# Minibinder mutations against a Helicobacter HP0495 family protein

Target sequence: MRHIEGKPNIIYPCKWEFRIIGESQERLTTIIQELVQKPYNLIIKNHSSKGRFISMHLDVEVIDETERNSIYSALSSHPEVKMVL

Starting binder: GMEDFKEFLEVVLNILEDDVVKSISQVFKIFKSTIEFSNEVAGDIFGDEADLVFKKMRITQEVLSNSDNFEVLKKALKQFIKWLIEQLEKKLNQ

The two are predicted to dock like this:
């Protein structure tokens, strides 16, 4: 799989945006609250036509790449989280 | 099944249209997730058209592998997702 140009040159701390897909707003909200131990902003962005899947937008300040990757890994490894970007 | 896959793709298409995807790496993650979901359901969903769907997947993957232009890659993925939704809608309406 090809990577474009490598990673951008990110200056920390910065606001990071995660987009998360799951099946339940209530469950995703609870999962994020449990996994993210600092202030964040969380909103629903969209849902499928019959509501079987939803996406949420998580904004959180990250102090370095390690914290960013830790949040990503925690979310993406959760069985009720279908996809994290 | 078919409905679940279509519903997943609807959310994916919205993400692609919502200007949230900012890197080629994210485009590839979405494509990979789409293929994995498709593999969970593909044989039963598409029946006679399974070969056509797999051919379309390979063409899309070839475009993704041969371009360094982010907008071209994102457009190719969006077109593939839209096409998949259309095929699923046809099957669901039969």
């Amino acid at each position: 799989m090809r990577h474009i140009e490598g990673k951008p040159n990110i200056i920390y701390p910065c606001k990071w945006e995660f987009r998360i897909i799951g099946e339940s707003q209530e469950r995703l909200t609870t999962i994020i609250q449990e996994l993210v131990q600092k202030p964040y902003n969380l909103i629903i962005k969209n849902h499928s036509s019959k509501g079987r899947f939803i996406s949420m937008h998580l904004d959180v300040e990250v102090i370095d790449e390690t914290e960013r990757n830790s949040i990503y890994s925690a979310l993406s490894s959760h069985p009720e989280v279908k996809m994290v970007l | 099944g078919m409905e679940d896959f279509k519903e997943f793709l609807e959310v994916v298409l919205n993400i692609l249209e919502d200007d949230v995807v900012k890197s080629i790496s994210q485009v590839f993650k979405i494509f990979k997730s789409t293929i994995e979901f498709s593999n969970e359901v593909a044989g039963d969903i598409f029946g006679d058209e399974a070969d056509l769907v797999f051919k379309k997947m390979r063409i899309t993957q070839e475009v993704l592998s041969n371009s360094d232009n982010f907008e071209v890659l994102k457009k190719a993925l969006k077109q593939f997702i839209k096409w998949l939704i259309e095929q699923l809608e046809k099957k669901l309406n039969q």

All structures and effects on binding here are computational predictions, not measurements.

## Asp4 to His, Glu7 to Leu, Phe37 to Leu

This variant's predicted binding falls far below that of the starting binder, which remains the working design. The binder's Asp4 originally pairs with target Arg52, its Glu7 hydrogen-bonds along the target's Ser48–Arg52 loop, and its Phe37 rests against target Phe53. Leucine cannot make those hydrogen bonds, a plausible cause, but the variant cannot be placed reliably and no mutation is isolated.

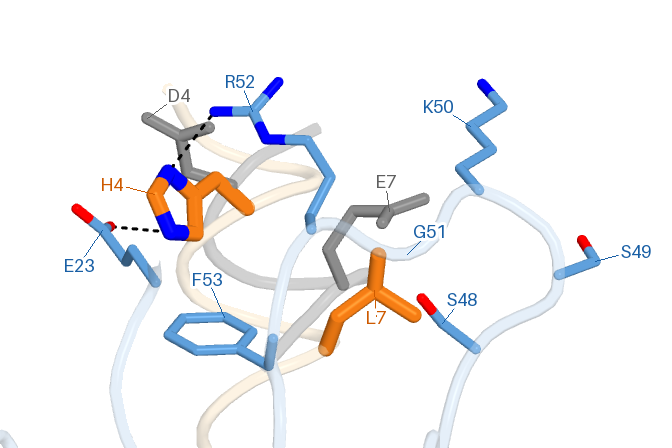
Glu7 to Leu and Asp4 to His (old side chains gray, new orange) beside target Ser48 through Phe53 (blue). Each close-up shows one of several predicted models, with close polar atoms joined by dashes; the text counts only contacts that most of the models share.

## Glu10 to Leu, Ile30 to Met

With both mutations in place, the binder is predicted to underperform the working design by a wide margin. Leucine cannot keep Glu10's hydrogen bonds to target Ser49, and methionine lengthens a side chain fitted against target Met83 and Leu85. No dependable binding arrangement emerges to show which matters.

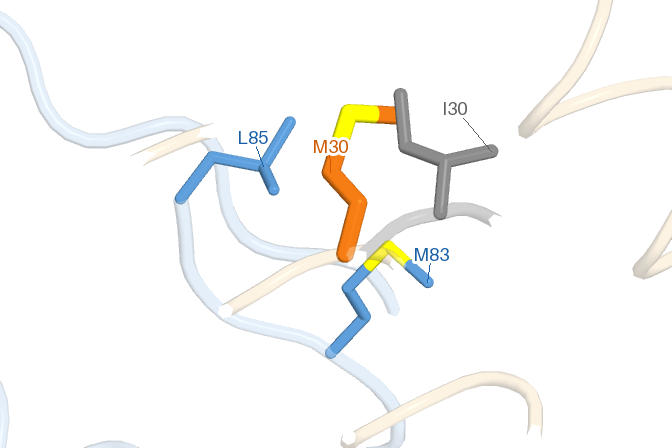
Ile30 to Met beside target Met83 and Leu85.

## Val11 to Gln, Ser67 to Ala, Asp68 to Glu

Under these mutations, predicted binding worsens. Val11, in the binder's first helix, sits against target Ile21 and Phe53; glutamine stays there and hydrogen-bonds to target Ser55. In a binder loop, Ala67 gains a backbone hydrogen bond to target Arg2, while Glu68 trades the Arg2 salt bridge for a backbone bond to target Glu5. The new bonds may not repay putting a polar amide in a hydrophobic patch.

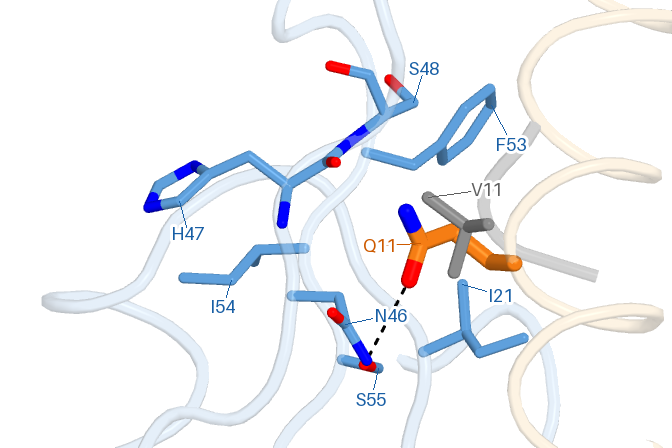
Val11 to Gln among target Ile21, Phe53 and Ser55.

## Lys29 to Arg, Phe37 to Leu

This variant's modelled binding underperforms the working design. In the binder's second helix, Arg29 still touches target Tyr72 but loses lysine's hydrogen bond to it and its contact with target Leu85. Leu37 loses the phenylalanine's contact with target Phe53, so looser packing along this helix may be responsible.

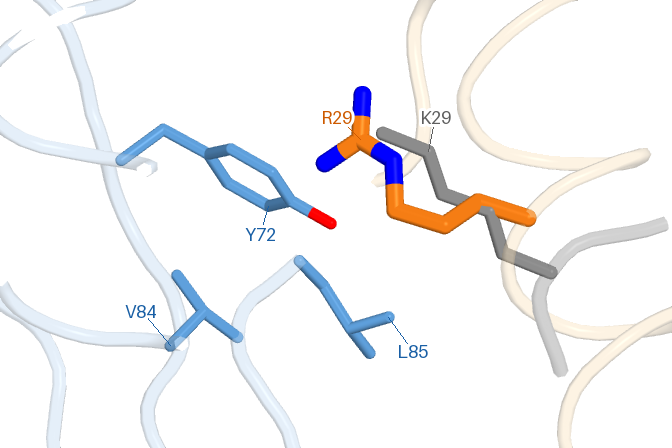
Lys29 to Arg beside target Tyr72 and Leu85.

## Phe54 to Glu

With Phe54 to Glu in place, the binder is predicted to outperform the working design, and the mutation is carried forward. Neither side chain at this third-helix position keeps in touch with the target, so the contacts do not explain the gain.

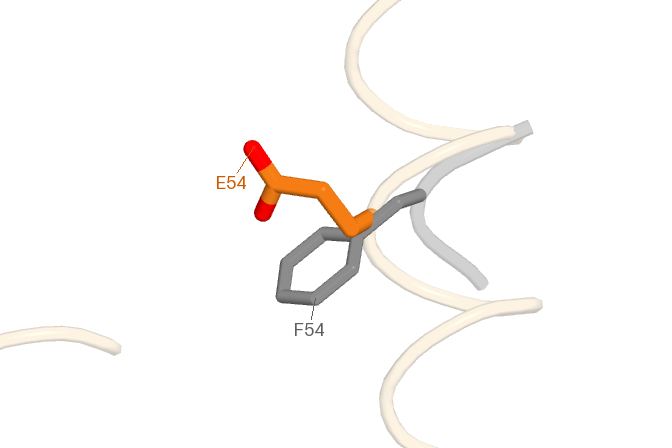
Phe54 to Glu, with no target residue near enough to draw.

## Asp18 to Asn, Ser23 to Ala

Here computed binding worsens sharply. The binder's Asp18 forms a salt bridge with target Arg19, whereas neutral Asn18 finds no lasting partner. Binder loop position 23 stays off the interface either way. Leaving Arg19 without an acidic partner may be the cost in this design.

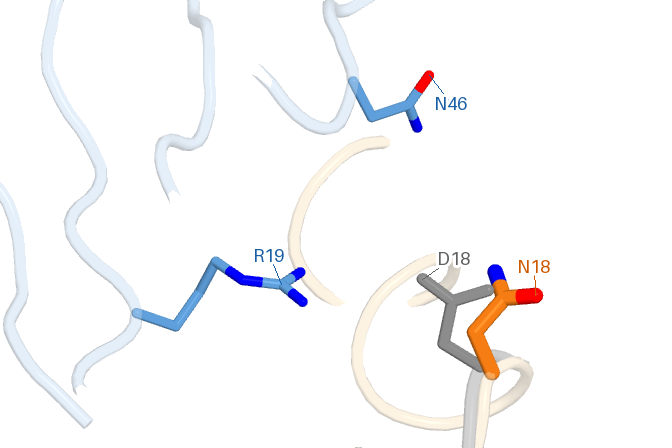
Asp18 to Asn near target Arg19 and Asn46.

## Ile15 to Leu, Val20 to Glu

This variant outperforms the working design in predicted binding and replaces it. The binder's Leu15 keeps isoleucine's contact with target Ile21 but leaves target Arg19. In the following binder loop, Val20 only leans on Arg19, while Glu20 makes a salt bridge and a backbone hydrogen bond with it and reaches target His57. Meeting the arginine with a charge instead of hydrocarbon plausibly helps, though the mutations are not tested separately.

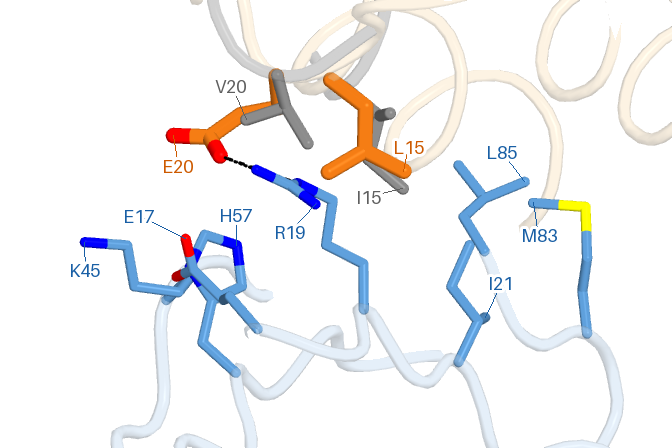
Ile15 to Leu and Val20 to Glu near target Arg19, Ile21 and His57.

## Glu7 to Ser, Glu40 to Asp

With this pair in place, the binder is expected to bind far less well than the working design. Ser7 hydrogen-bonds to the backbone of target Arg52 and Phe53 but loses glutamate's bonds to target Ser48 through Gly51. Asp40 loses Glu40's salt bridge with target Lys82. Both replacements are shorter, suggesting that reach matters.

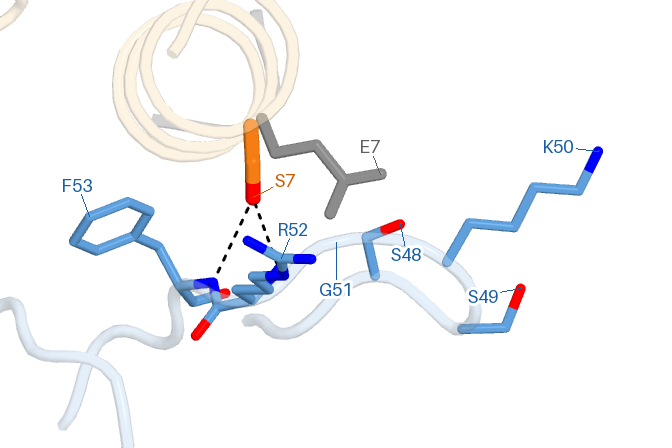
Glu7 to Ser beside target Ser48 through Phe53.

## Lys22 to Arg

With Lys22 to Arg, predicted binding holds about level, and lysine stays. This binder loop residue only grazes target Arg19; arginine puts a like charge near it, apparently at little cost.

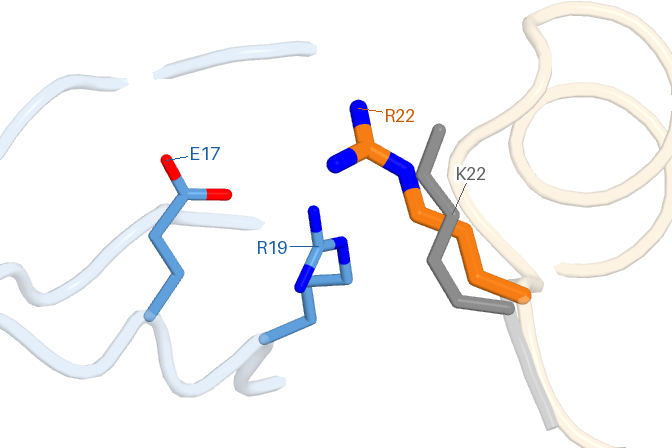
Lys22 to Arg near target Glu17 and Arg19.

## Asn14 to Met, Gln26 to Asp, Phe28 to Ala

This variant's computed binding outperforms the working design, and all three mutations are kept. The binder's Asp26 retains glutamine's contact with target Leu85 and gains a salt bridge to target Arg19, as binder Glu20 loses its own. Met14 lies against target Asn46, as asparagine does, and position 28 has no persistent contact before or after. Asp26 may be the better-placed partner for Arg19, but its contribution is not isolated.

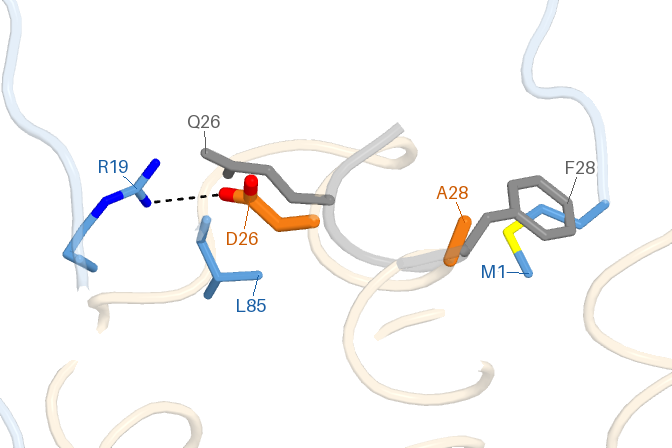
Gln26 to Asp and Phe28 to Ala with target Met1, Arg19 and Leu85.

## Asp4 to Ala, Asp18 to Ser, Lys22 to Glu

With these in place, the binder falls far short of the working design in predicted binding. Alanine removes Asp4's salt bridge to target Arg52, serine shortens a side chain bonded to target Asn46, and Glu22 reverses a charge near target Glu17 and Arg19. Poorer charge matching is possible, but the modelled complex is too uncertain to tell.

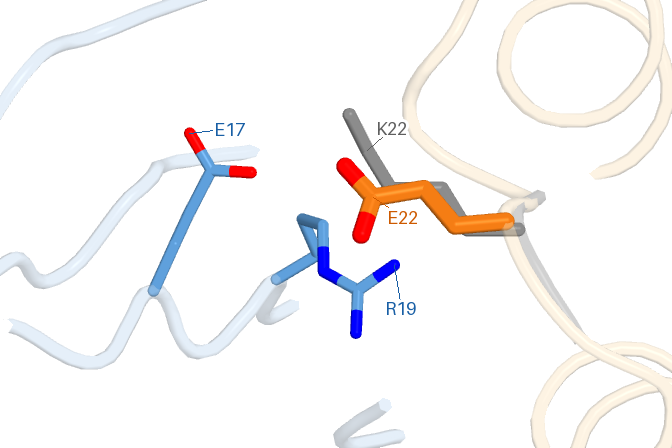
Lys22 to Glu, overlaid on the earlier design's pose, near target Glu17 and Arg19.

## Lys22 to Arg, revisited

On the updated working design, Lys22 to Arg again leaves predicted binding about the same and is not kept. Where lysine brushes target Glu17 and Arg19, arginine forms a salt bridge with the first while approaching the second. Attraction and repulsion may cancel.

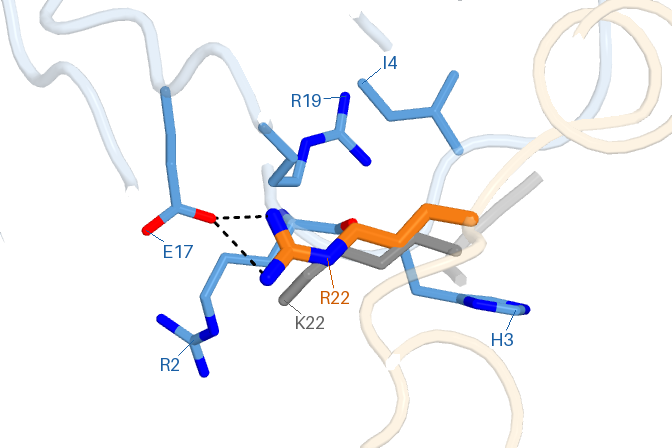
Lys22 to Arg with target Arg2, Glu17 and Arg19.

## Glu7 to Thr, Lys29 to Phe, Leu64 to Trp

This variant's modelled binding greatly underperforms the working design. Thr7 touches only target Phe53, losing all of glutamate's hydrogen bonds to the target loop. Phe29 exchanges target Tyr72 for Arg2, and position 64 remains off the interface. The binder shifts, and its Glu3 and Asp4 lose salt bridges to target Lys50 and Arg52, consistent with Glu7 anchoring the first helix.

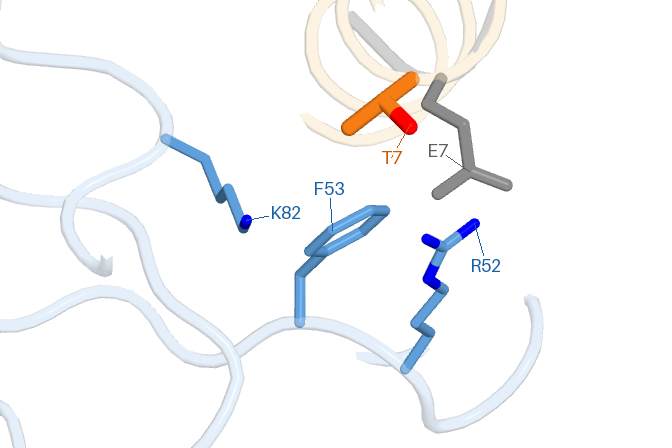
Glu7 to Thr, with the old binder overlaid on the new pose, near target Arg52, Phe53 and Lys82.

## Leu15 to Met, Asp18 to Lys, Ile30 to Thr

With these mutations in place, the binder is predicted to outperform the working design and takes its place. Met15 keeps the contact with target Ile21 and adds target Met83, which binder Val12 now touches too. Lys18 hydrogen-bonds to target Asn46 just as aspartate does, while Thr30 keeps target Met83 but releases Leu85. Fuller hydrophobic coverage of the target's strands may explain the joint gain.

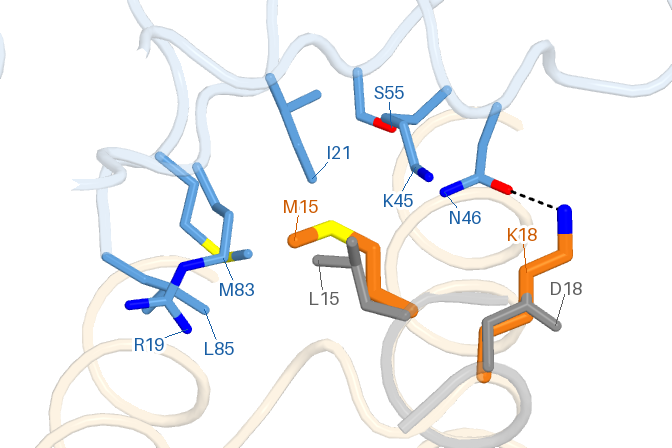
Leu15 to Met and Asp18 to Lys near target Ile21, Asn46 and Met83.

## Glu10 to His, Met14 to Leu, Lys29 to Val

Computed binding roughly holds under these mutations, and none is adopted. His10 loses the hydrogen bonds to target Ser49, Leu14 keeps target Asn46 but not His47, and Val29 keeps target Leu85 but not Tyr72. Those contacts seem dispensable here, or are offset by new ones from binder Glu3 and Glu7.

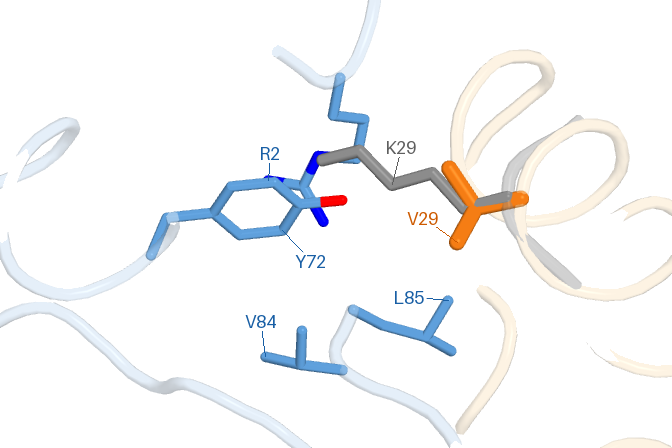
Lys29 to Val near target Tyr72 and Leu85.

## Glu10 to Asn, Met14 to Phe, Met15 to Asp

This variant's predicted binding lags far behind the working design. Asn10 shortens the partner of target Ser49, Phe14 adds bulk by target Asn46 and His47, and Asp15 puts a charge where methionine meets target Ile21 and Met83. Burying that charge is a likely penalty, though no reliable complex is available to check.

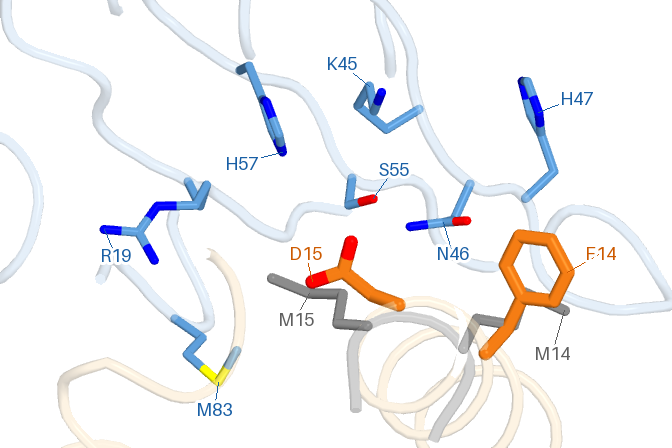
Met15 to Asp and Met14 to Phe, overlaid on the earlier design's pose, near target Asn46, His47 and Met83.

## Phe8 to Lys, Glu10 to Asn, Lys18 to Leu

With these in place, the binder is predicted to underperform the working design severely. Its Phe8 ring nestles among target Ile21, Phe53, Lys82 and Met83, where lysine would probably suffer both burial and charge repulsion. Asn10 again alters the partner of target Ser49, and Leu18's side chain cannot hydrogen-bond to target Asn46. The variant's placement is uncertain, so the cause stays unresolved.

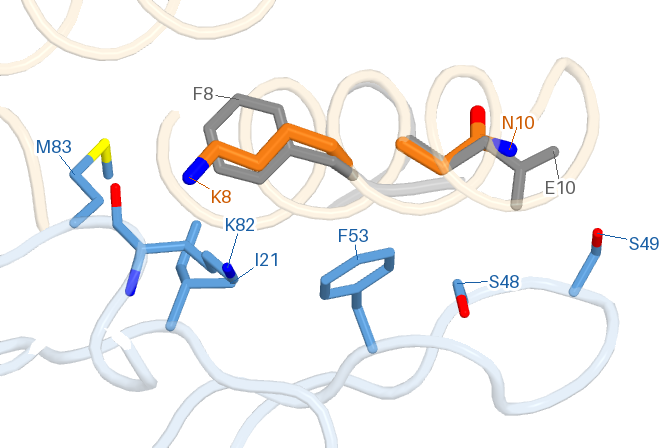
Phe8 to Lys and Glu10 to Asn, overlaid on the earlier design's pose, near target Ile21, Ser49, Phe53 and Met83.

## The final design and what the target wants

The best design carries Asn14 to Met, Ile15 to Met, Asp18 to Lys, Val20 to Glu, Gln26 to Asp, Phe28 to Ala, Ile30 to Thr and Phe54 to Glu. Its predicted binding is far better than the starting binder's, and its interface is modelled with confidence.

Final binder: GMEDFKEFLEVVLMMLEKDEVKSISDVAKTFKSTIEFSNEVAGDIFGDEADLVEKKMRITQEVLSNSDNFEVLKKALKQFIKWLIEQLEKKLNQ

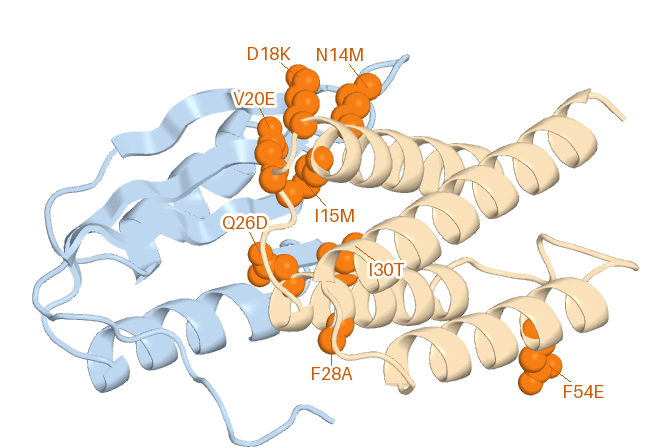
The final complex, with the target pale blue, the binder pale orange and side chains differing from the start as orange spheres.

The predictions favor an acidic start to the binder's first helix, with Glu7 hydrogen-bonding along the target's Ser48–Arg52 loop and Glu3 and Asp4 pairing with target Arg52. They also favor hydrophobic side chains (binder Phe8, Val11, Val12, Met15 and Phe37) over target Ile21, Phe53 and Met83. Around that patch, binder Asp26 and Glu40 supply negative charges for target Arg19 and Lys82, while binder Lys18 and Glu20 hydrogen-bond to target Asn46.

Binder position 22 accepts lysine or arginine, and positions 10, 14 and 29 tolerate some change. The predictions disfavor replacing Glu7, putting polar or charged groups at binder positions 8, 11 or 15, shrinking Phe37, and leaving target Arg19 without an acidic partner. Each of these cautions is inferred from variants carrying several mutations.